Mutations in a minibinder against a bacterial DUF458 domain-containing protein

The binder covered a surface of the target, a bacterial DUF458 domain-containing protein, made up of strands bearing many hydrophobic side chains, an N-terminal loop and a helical region near the C-terminus. All structures and outcomes below were computed, and none was measured in an experiment.

Target sequence: MYRSPSRGSLNLTEVYWDIVDCIVNNPKDKFNLIIGTDSQNIQDRCCFVTAIIVHKEGKGARYFFTKKYEDNITSLRHKIFFETSLSVEIAGEIFKKLKDSSIKEENFNLEIHLDVGESGDTKDLIREVVGMVIGSGFSPKIKPNSFGASKVADKYTK

Starting binder, 66 residues with three helices: HLTPKEAALERLRAIKKILSQSERDNEEGSGEPPAVFVEDDIAAAWDTARLFASGPDDSLWDAFFQ

Folding the sequences together gives this model.
Amino acid sequence: MYRSPSRGSLNLTEVYWDIVDCIVNNPKDKFNLIIGTDSQNIQDRCCFVTAIIVHKEGKGARYFFTKKYEDNITSLRHKIFFETSLSVEIAGEIFKKLKDSSIKEENFNLEIHLDVGESGDTKDLIREVVGMVIGSGFSPKIKPNSFGASKVADKYTK
Amino acid sequence: HLTPKEAALERLRAIKKILSQSERDNEEGSGEPPAVFVEDDIAAAWDTARLFASGPDDSLWDAFFQ
Repeated sequence: MYRSPSRGSLNLTEVYWDIVDCIVNNPKDKFNLIIGTDSQNIQDRCCFVTAIIVHKEGKGARYFFTKKYEDNITSLRHKIFFETSLSVEIAGEIFKKLKDSSIKEENFNLEIHLDVGESGDTKDLIREVVGMVIGSGFSPKIKPNSFGASKVADKYTK
Repeated sequence: HLTPKEAALERLRAIKKILSQSERDNEEGSGEPPAVFVEDDIAAAWDTARLFASGPDDSLWDAFFQ
């Protein structure tokens, strides 16, 4: 089940259809599709939240979120790989839907944003998860591109 | 002094305003130039995902989407 601030609750098919409609109804606009997953361990389970951002260049965006709980995520490495695999899976489904709808690649770009960076606890994982994303055919982004950093939160709480 | 949950809710309310404006801009199309740096909106979405994951239950999630 996906949730959107403007679109309410949607199943997976409705999300894909909404993205296709956005692009088809705006053929002169370029779209940036950004997918990423973040997570937190709480007691005996890990909560993974995936965001899908459908950004119309120069004109704002539409946002979709989904949440998944997993048991037995016991290491940082396992958590980051699972986050990456969730993002890659969702990106693959969206990409397939766009291609099946005859949407030209010049009209959209698709990126996967990863919660890893050159500083901090995830440094040693960068090559592995970036390789996973590139090997799946998508463009990765890592920290410190602010999207996984707390600096944005500071800006909005002032 | 806010509790951690109360602080998270306050942040989510602020972020919801930003995302809602971004979605209105997306829906309206615009004769106006948008705020030039949409990366703040994207980063706000990631902050939202992190906050949703950080709660011990669904209360932050439910409050955001109601």

Each variant was built on the incumbent, the best design up to that point, and compared with it.

Variant 1. S20L and D41A together had a large positive predicted effect. In helix 1, Ser20 had made no stable contact, whereas Leu20 lay against target Pro5 and Ser6. In helix 2, residue 41 only grazed target Tyr63 before and after. Either the added hydrophobic contact or the removal of a charge may have helped, but neither was tried alone. Both mutations were carried forward.

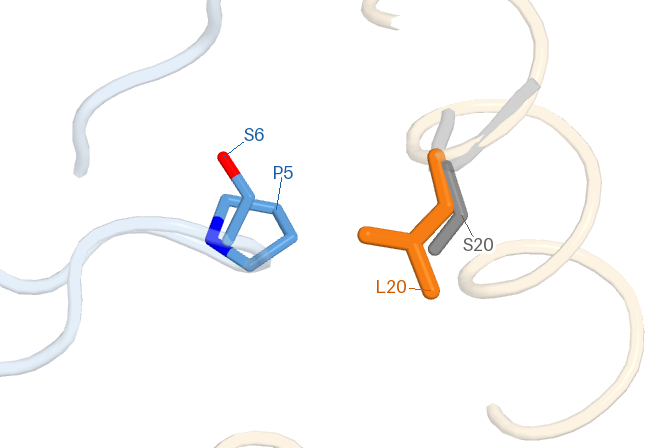
S20L beside target Pro5 and Ser6, with the old side chain in gray, the new one in orange and target residues in blue. The close-ups each come from a single predicted structure, whose polar contacts are dashed; the discussion ignores those that don't recur across predictions.

Variant 2. F52M left predicted binding about the same. Methionine took over the phenylalanine's contacts from helix 2 to target Val49 and Phe65, suggesting that this patch did not require an aromatic partner. The incumbent kept Phe52.

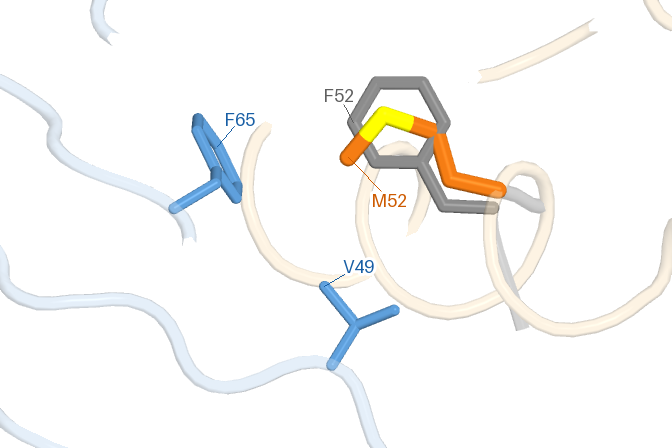
F52M with target Val49 and Phe65.

Variant 3. A44I was neutral in silico. Ala44, in helix 2, had only brushed target Val152, while isoleucine settled against both Val152 and Ala153. The extra nonpolar contact brought no evident advantage, and Ala44 stayed.

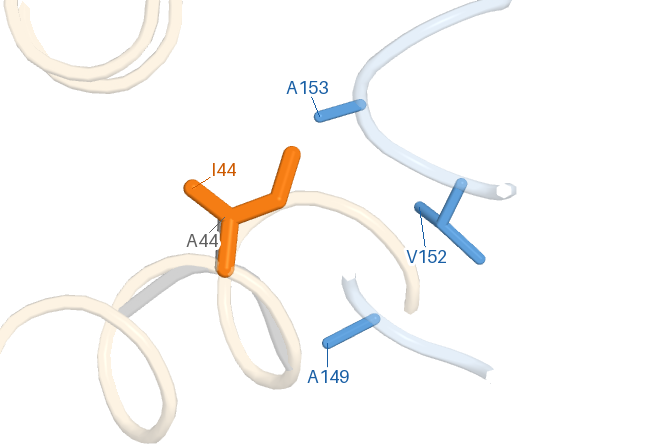
A44I with target Ala149, Val152 and Ala153.

Variant 4. A53F performed on a par with the incumbent in silico. Ala53, late in helix 2, had rested on target Ser39, and the ring also reached Asp38, Gln40, Cys47 and Val49. Binder Phe52 meanwhile lost target Phe65. The site apparently had room for bulk without rewarding it, and the mutation was not kept.

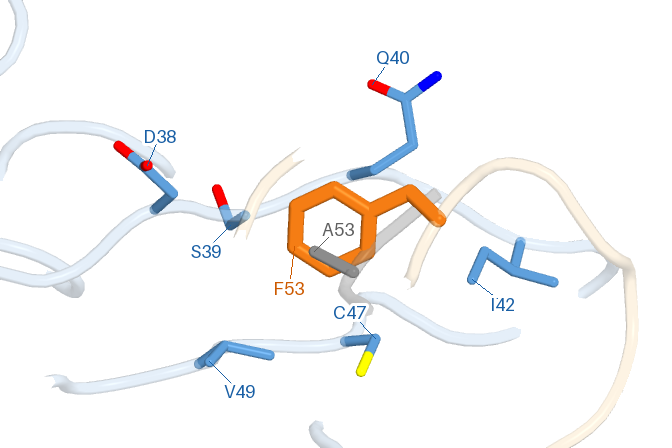
A53F among target Asp38, Ser39, Gln40, Cys47 and Val49.

Variant 5. R50M had no appreciable predicted effect. In the incumbent, Arg50 of helix 2 made only glancing contact with target Asp38 and Asp115, so there may have been little charge pairing to lose. Methionine lay against Asp38. Arg50 was retained.

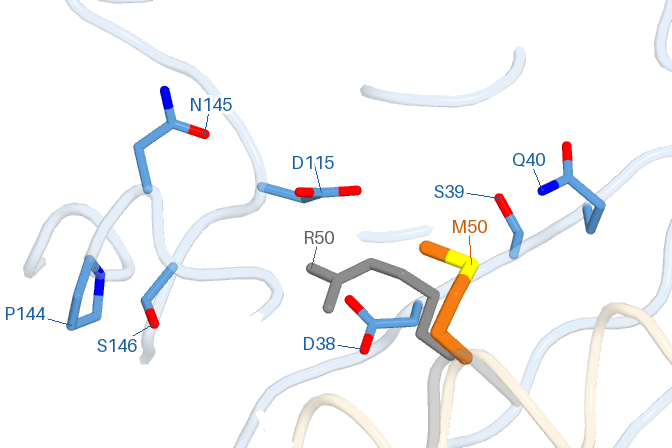
R50M with target residues including Asp38, Asp115 and Pro144.

Variant 6. With E27D, predicted binding was essentially unchanged. Glu27, in helix 1, had just reached target Arg62, and the shorter aspartate found no lasting partner. That marginal interaction probably contributed little. Glu27 remained.

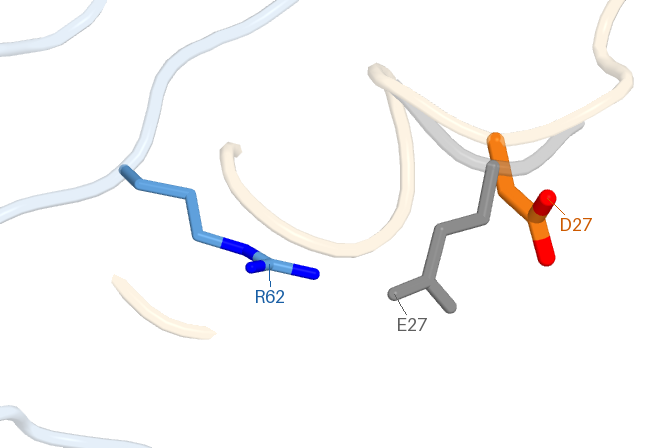
E27D with target Arg62.

Variant 7. A44T matched the incumbent in silico and was not adopted. Threonine, like alanine, only skimmed target Val152. Elsewhere, hydrogen bonds to the target backbone appeared at Ser6 and Ala149 and disappeared at Gly60. As with isoleucine, position 44 seemed to tolerate a branched side chain.

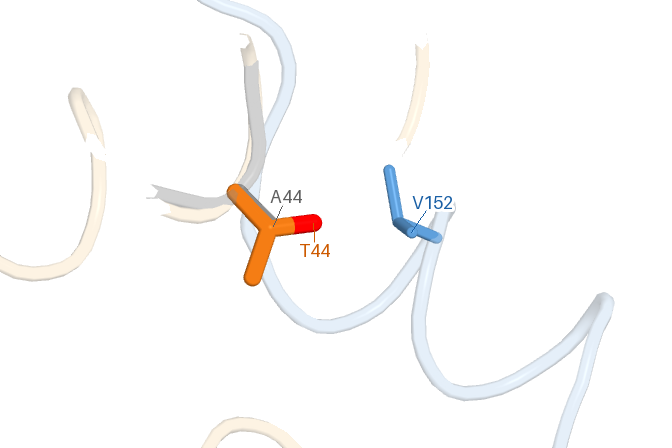
A44T with target Val152.

Variant 8. D58A was predicted to diminish binding. From the loop after helix 2, Asp58 had formed a salt bridge with target Lys67 and a hydrogen bond with target Tyr69. Alanine could make neither, which likely explained the decline despite new contacts elsewhere. Asp58 stayed.

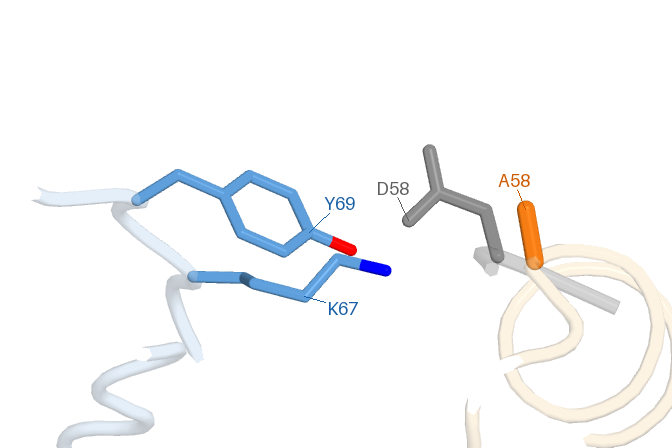
D58A with target Lys67 and Tyr69.

Variant 9. For A53I, the predicted effect was neutral. Isoleucine extended alanine's contact with target Ser39 to Asp38, Gln40, Cys47 and Val49, as phenylalanine had. Covering this partly polar patch with a hydrophobic group again seemed to offer little, and Ala53 was retained.

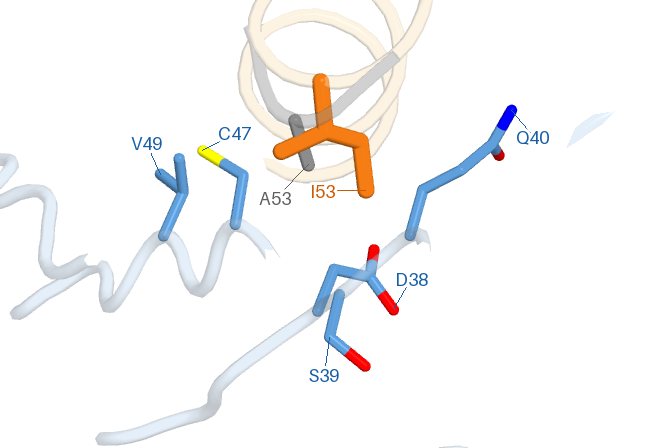
A53I among target Asp38, Ser39, Gln40, Cys47 and Val49.

Variant 10. A44N with T48W made predicted binding much weaker. Thr48 had sat against target Phe65 and Ala44 near Val152, but neither replacement held a contact. Binder Asp40 also lost its salt bridge to target Lys155, and binder Ile18 left target Tyr156. Tryptophan may have been too large for this part of helix 2, although the effects of the two mutations could not be separated. Both were discarded.

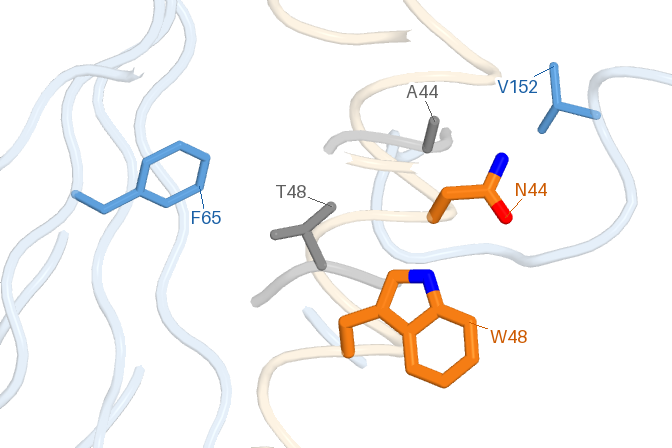
T48W and A44N with target Phe65 and Val152.

Variant 11. I15N outperformed the incumbent in silico. Ile15, in helix 1, had made only slight contact with target Ala153, and asparagine had no consistent partner. Binder Phe64 gained a contact with target Pro5, but the contacts did not clearly explain the improvement. Asn15 was carried forward.

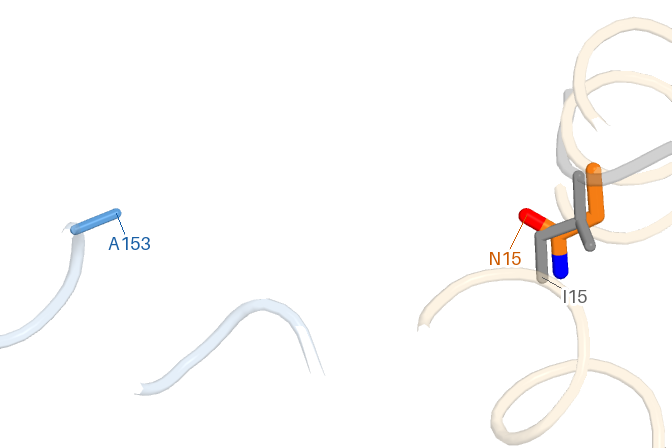
I15N with target Ala153.

Variant 12. Combining A41G and F65A made little difference to predicted binding. Residue 41 still grazed target Tyr63. In helix 3, binder Phe65 had covered target Arg3, Ser4, Pro5 and the target's own Phe65, while alanine touched Arg3 and Gly8. New contacts from binder Lys16 to target Pro5, and from binder Ala45 to target Ile53 and Phe65, may have compensated. Neither mutation was kept.

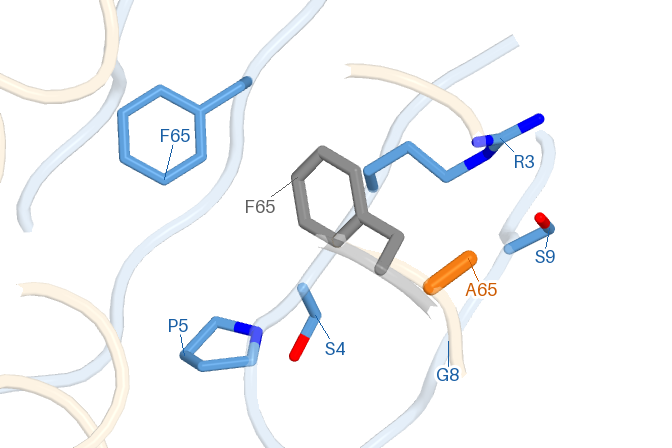
Binder F65A with target Arg3, Ser4, Pro5, Gly8 and Phe65.

Variant 13. G29Y and R50N together came out level with the incumbent in silico. Loop residue 29 stayed at the fringe of target Lys59. Asn50 removed a positive charge from beside target Lys143 but made only faint contact with Asp38 and Gln40. Any relief of repulsion gave no net gain in this pair, and the incumbent stood.

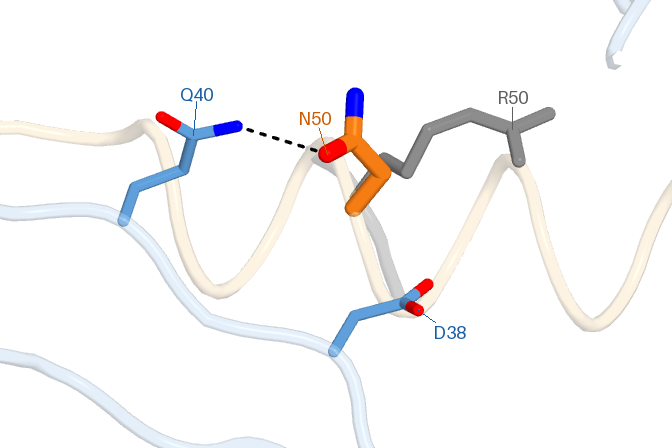
R50N with target Asp38 and Gln40.

Variant 14. The predicted effect of A49E was strongly negative. Ala49, in helix 2, had nestled against target Val49 and Phe65. Glutamate held no stable contact, and the binder shifted on the target. A longer, charged side chain probably could not be buried in that close hydrophobic space. Ala49 was retained.

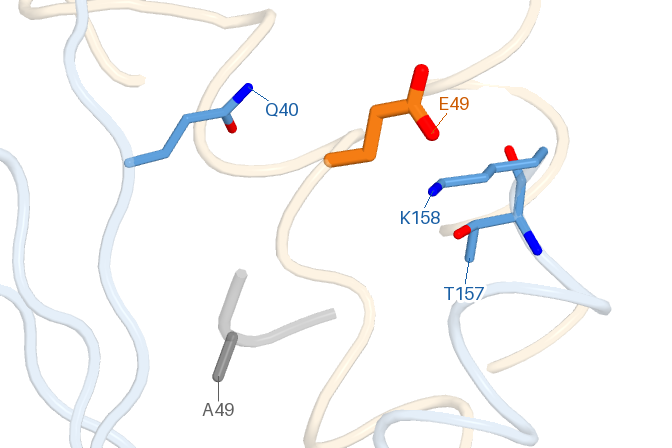
A49E with the old binder overlaid on the new pose, showing target Gln40, Thr157 and Lys158.

Variant 15. T48F underperformed by a wide margin in silico. Phenylalanine still touched target Phe65, as threonine had, but binder Phe52 lost that same partner and binder Phe64 lost target Pro5. Together with the variant containing T48W, this suggested that a large ring here disturbed the surrounding fit. Thr48 stayed.

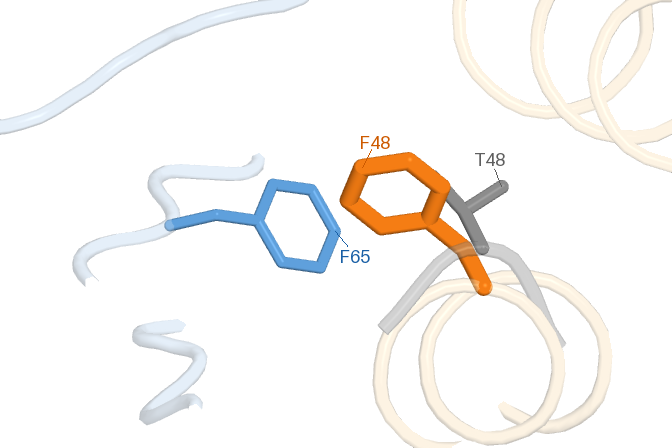
T48F with target Phe65.

Variant 16. W46V was predicted to diminish binding sharply. From helix 2, Trp46 had spanned target Ile34, Gly36, Ala51, Ile53 and Phe147, of which valine reached only Phe147. The small glycine and alanine presumably left a hydrophobic hollow that an indole could fill and valine could not. Trp46 was kept.

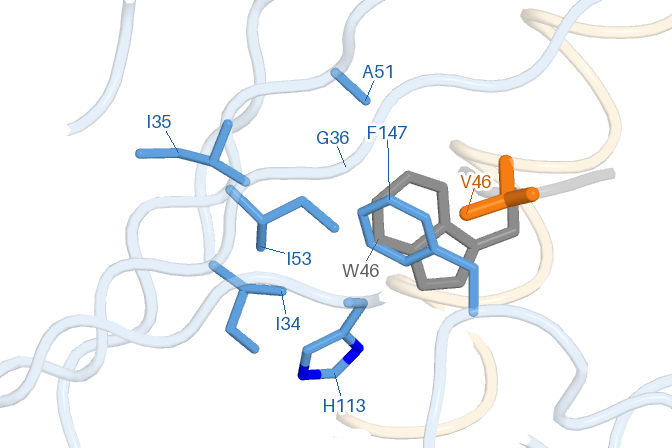
W46V among target Ile34, Gly36, Ala51, Ile53, His113 and Phe147.

Variant 17. N26F was predicted to boost binding. In helix 1, phenylalanine preserved asparagine's contacts with target Lys56, Gly60 and Ala61, including the backbone hydrogen bond to Lys56, and added Cys22, Phe31, Val54 and Arg62. The ring likely suited a largely nonpolar patch that the short amide had left uncovered. Binder Trp46 also gained a hydrogen bond to target His113. This variant became the incumbent.

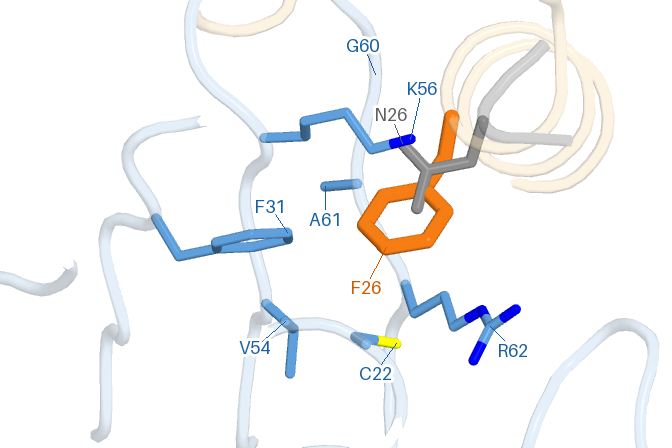
N26F among target Cys22, Phe31, Val54, Lys56, Gly60, Ala61 and Arg62.

Variant 18. With S22R, predicted binding was weaker. Arginine kept the main-chain hydrogen bond from helix 1 to target Ala61 and still lay against Tyr63, but lost serine's side-chain hydrogen bonds to Tyr63 and the Ala61 backbone. Binder Ile18 also parted from target Val152 and Tyr156. A small hydroxyl seemed better matched to these nearby partners, and Ser22 remained.

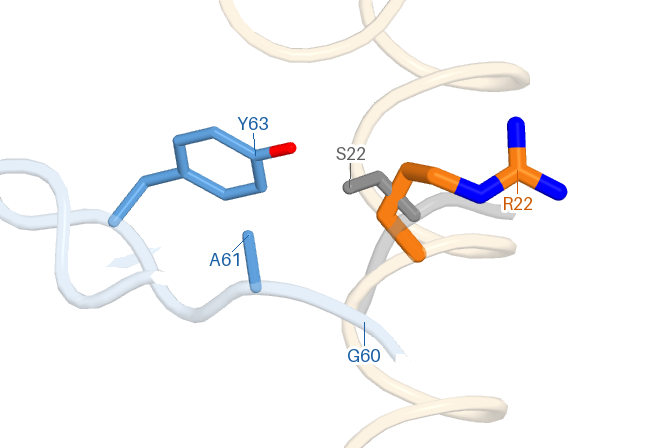
S22R with target Gly60, Ala61 and Tyr63.

The best design overall was variant 17, carrying I15N, S20L, N26F and D41A. It far outperformed the starting binder in silico, and its interface was predicted with confidence.

Final sequence: HLTPKEAALERLRANKKILLQSERDFEEGSGEPPAVFVEDAIAAAWDTARLFASGPDDSLWDAFFQ

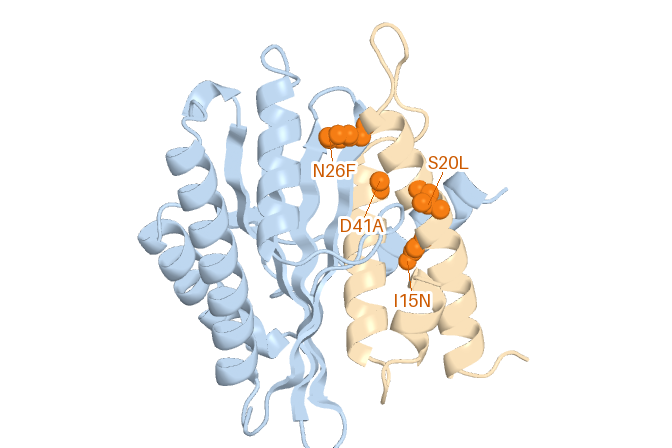
The whole final complex, with the target in pale blue, the binder in pale orange and side chains that differ from the start as orange spheres.

Against this target, the predictions favored a helix 2 fitted closely to the strands, with a large aromatic at binder position 46 and small side chains at 48 and 49 beside target Phe65. In helix 1 they favored Phe26, reaching target Phe31 and Val54, and Asn15, for unclear reasons. Leu20, against target Pro5, was supported only jointly with Ala41. The preferred polar anchors were binder Ser22, bonded to target Ala61 and Tyr63, and binder Asp58, paired with target Lys67 and Tyr69.

Single mutations at binder positions 27, 44, 50, 52 and 53 were tolerated without predicted gain, even when they added contacts. The predictions argued against shrinking Trp46, placing a bulky ring at 48 or glutamate at 49, replacing Ser22 with a long charged side chain, and removing the carboxylate at 58.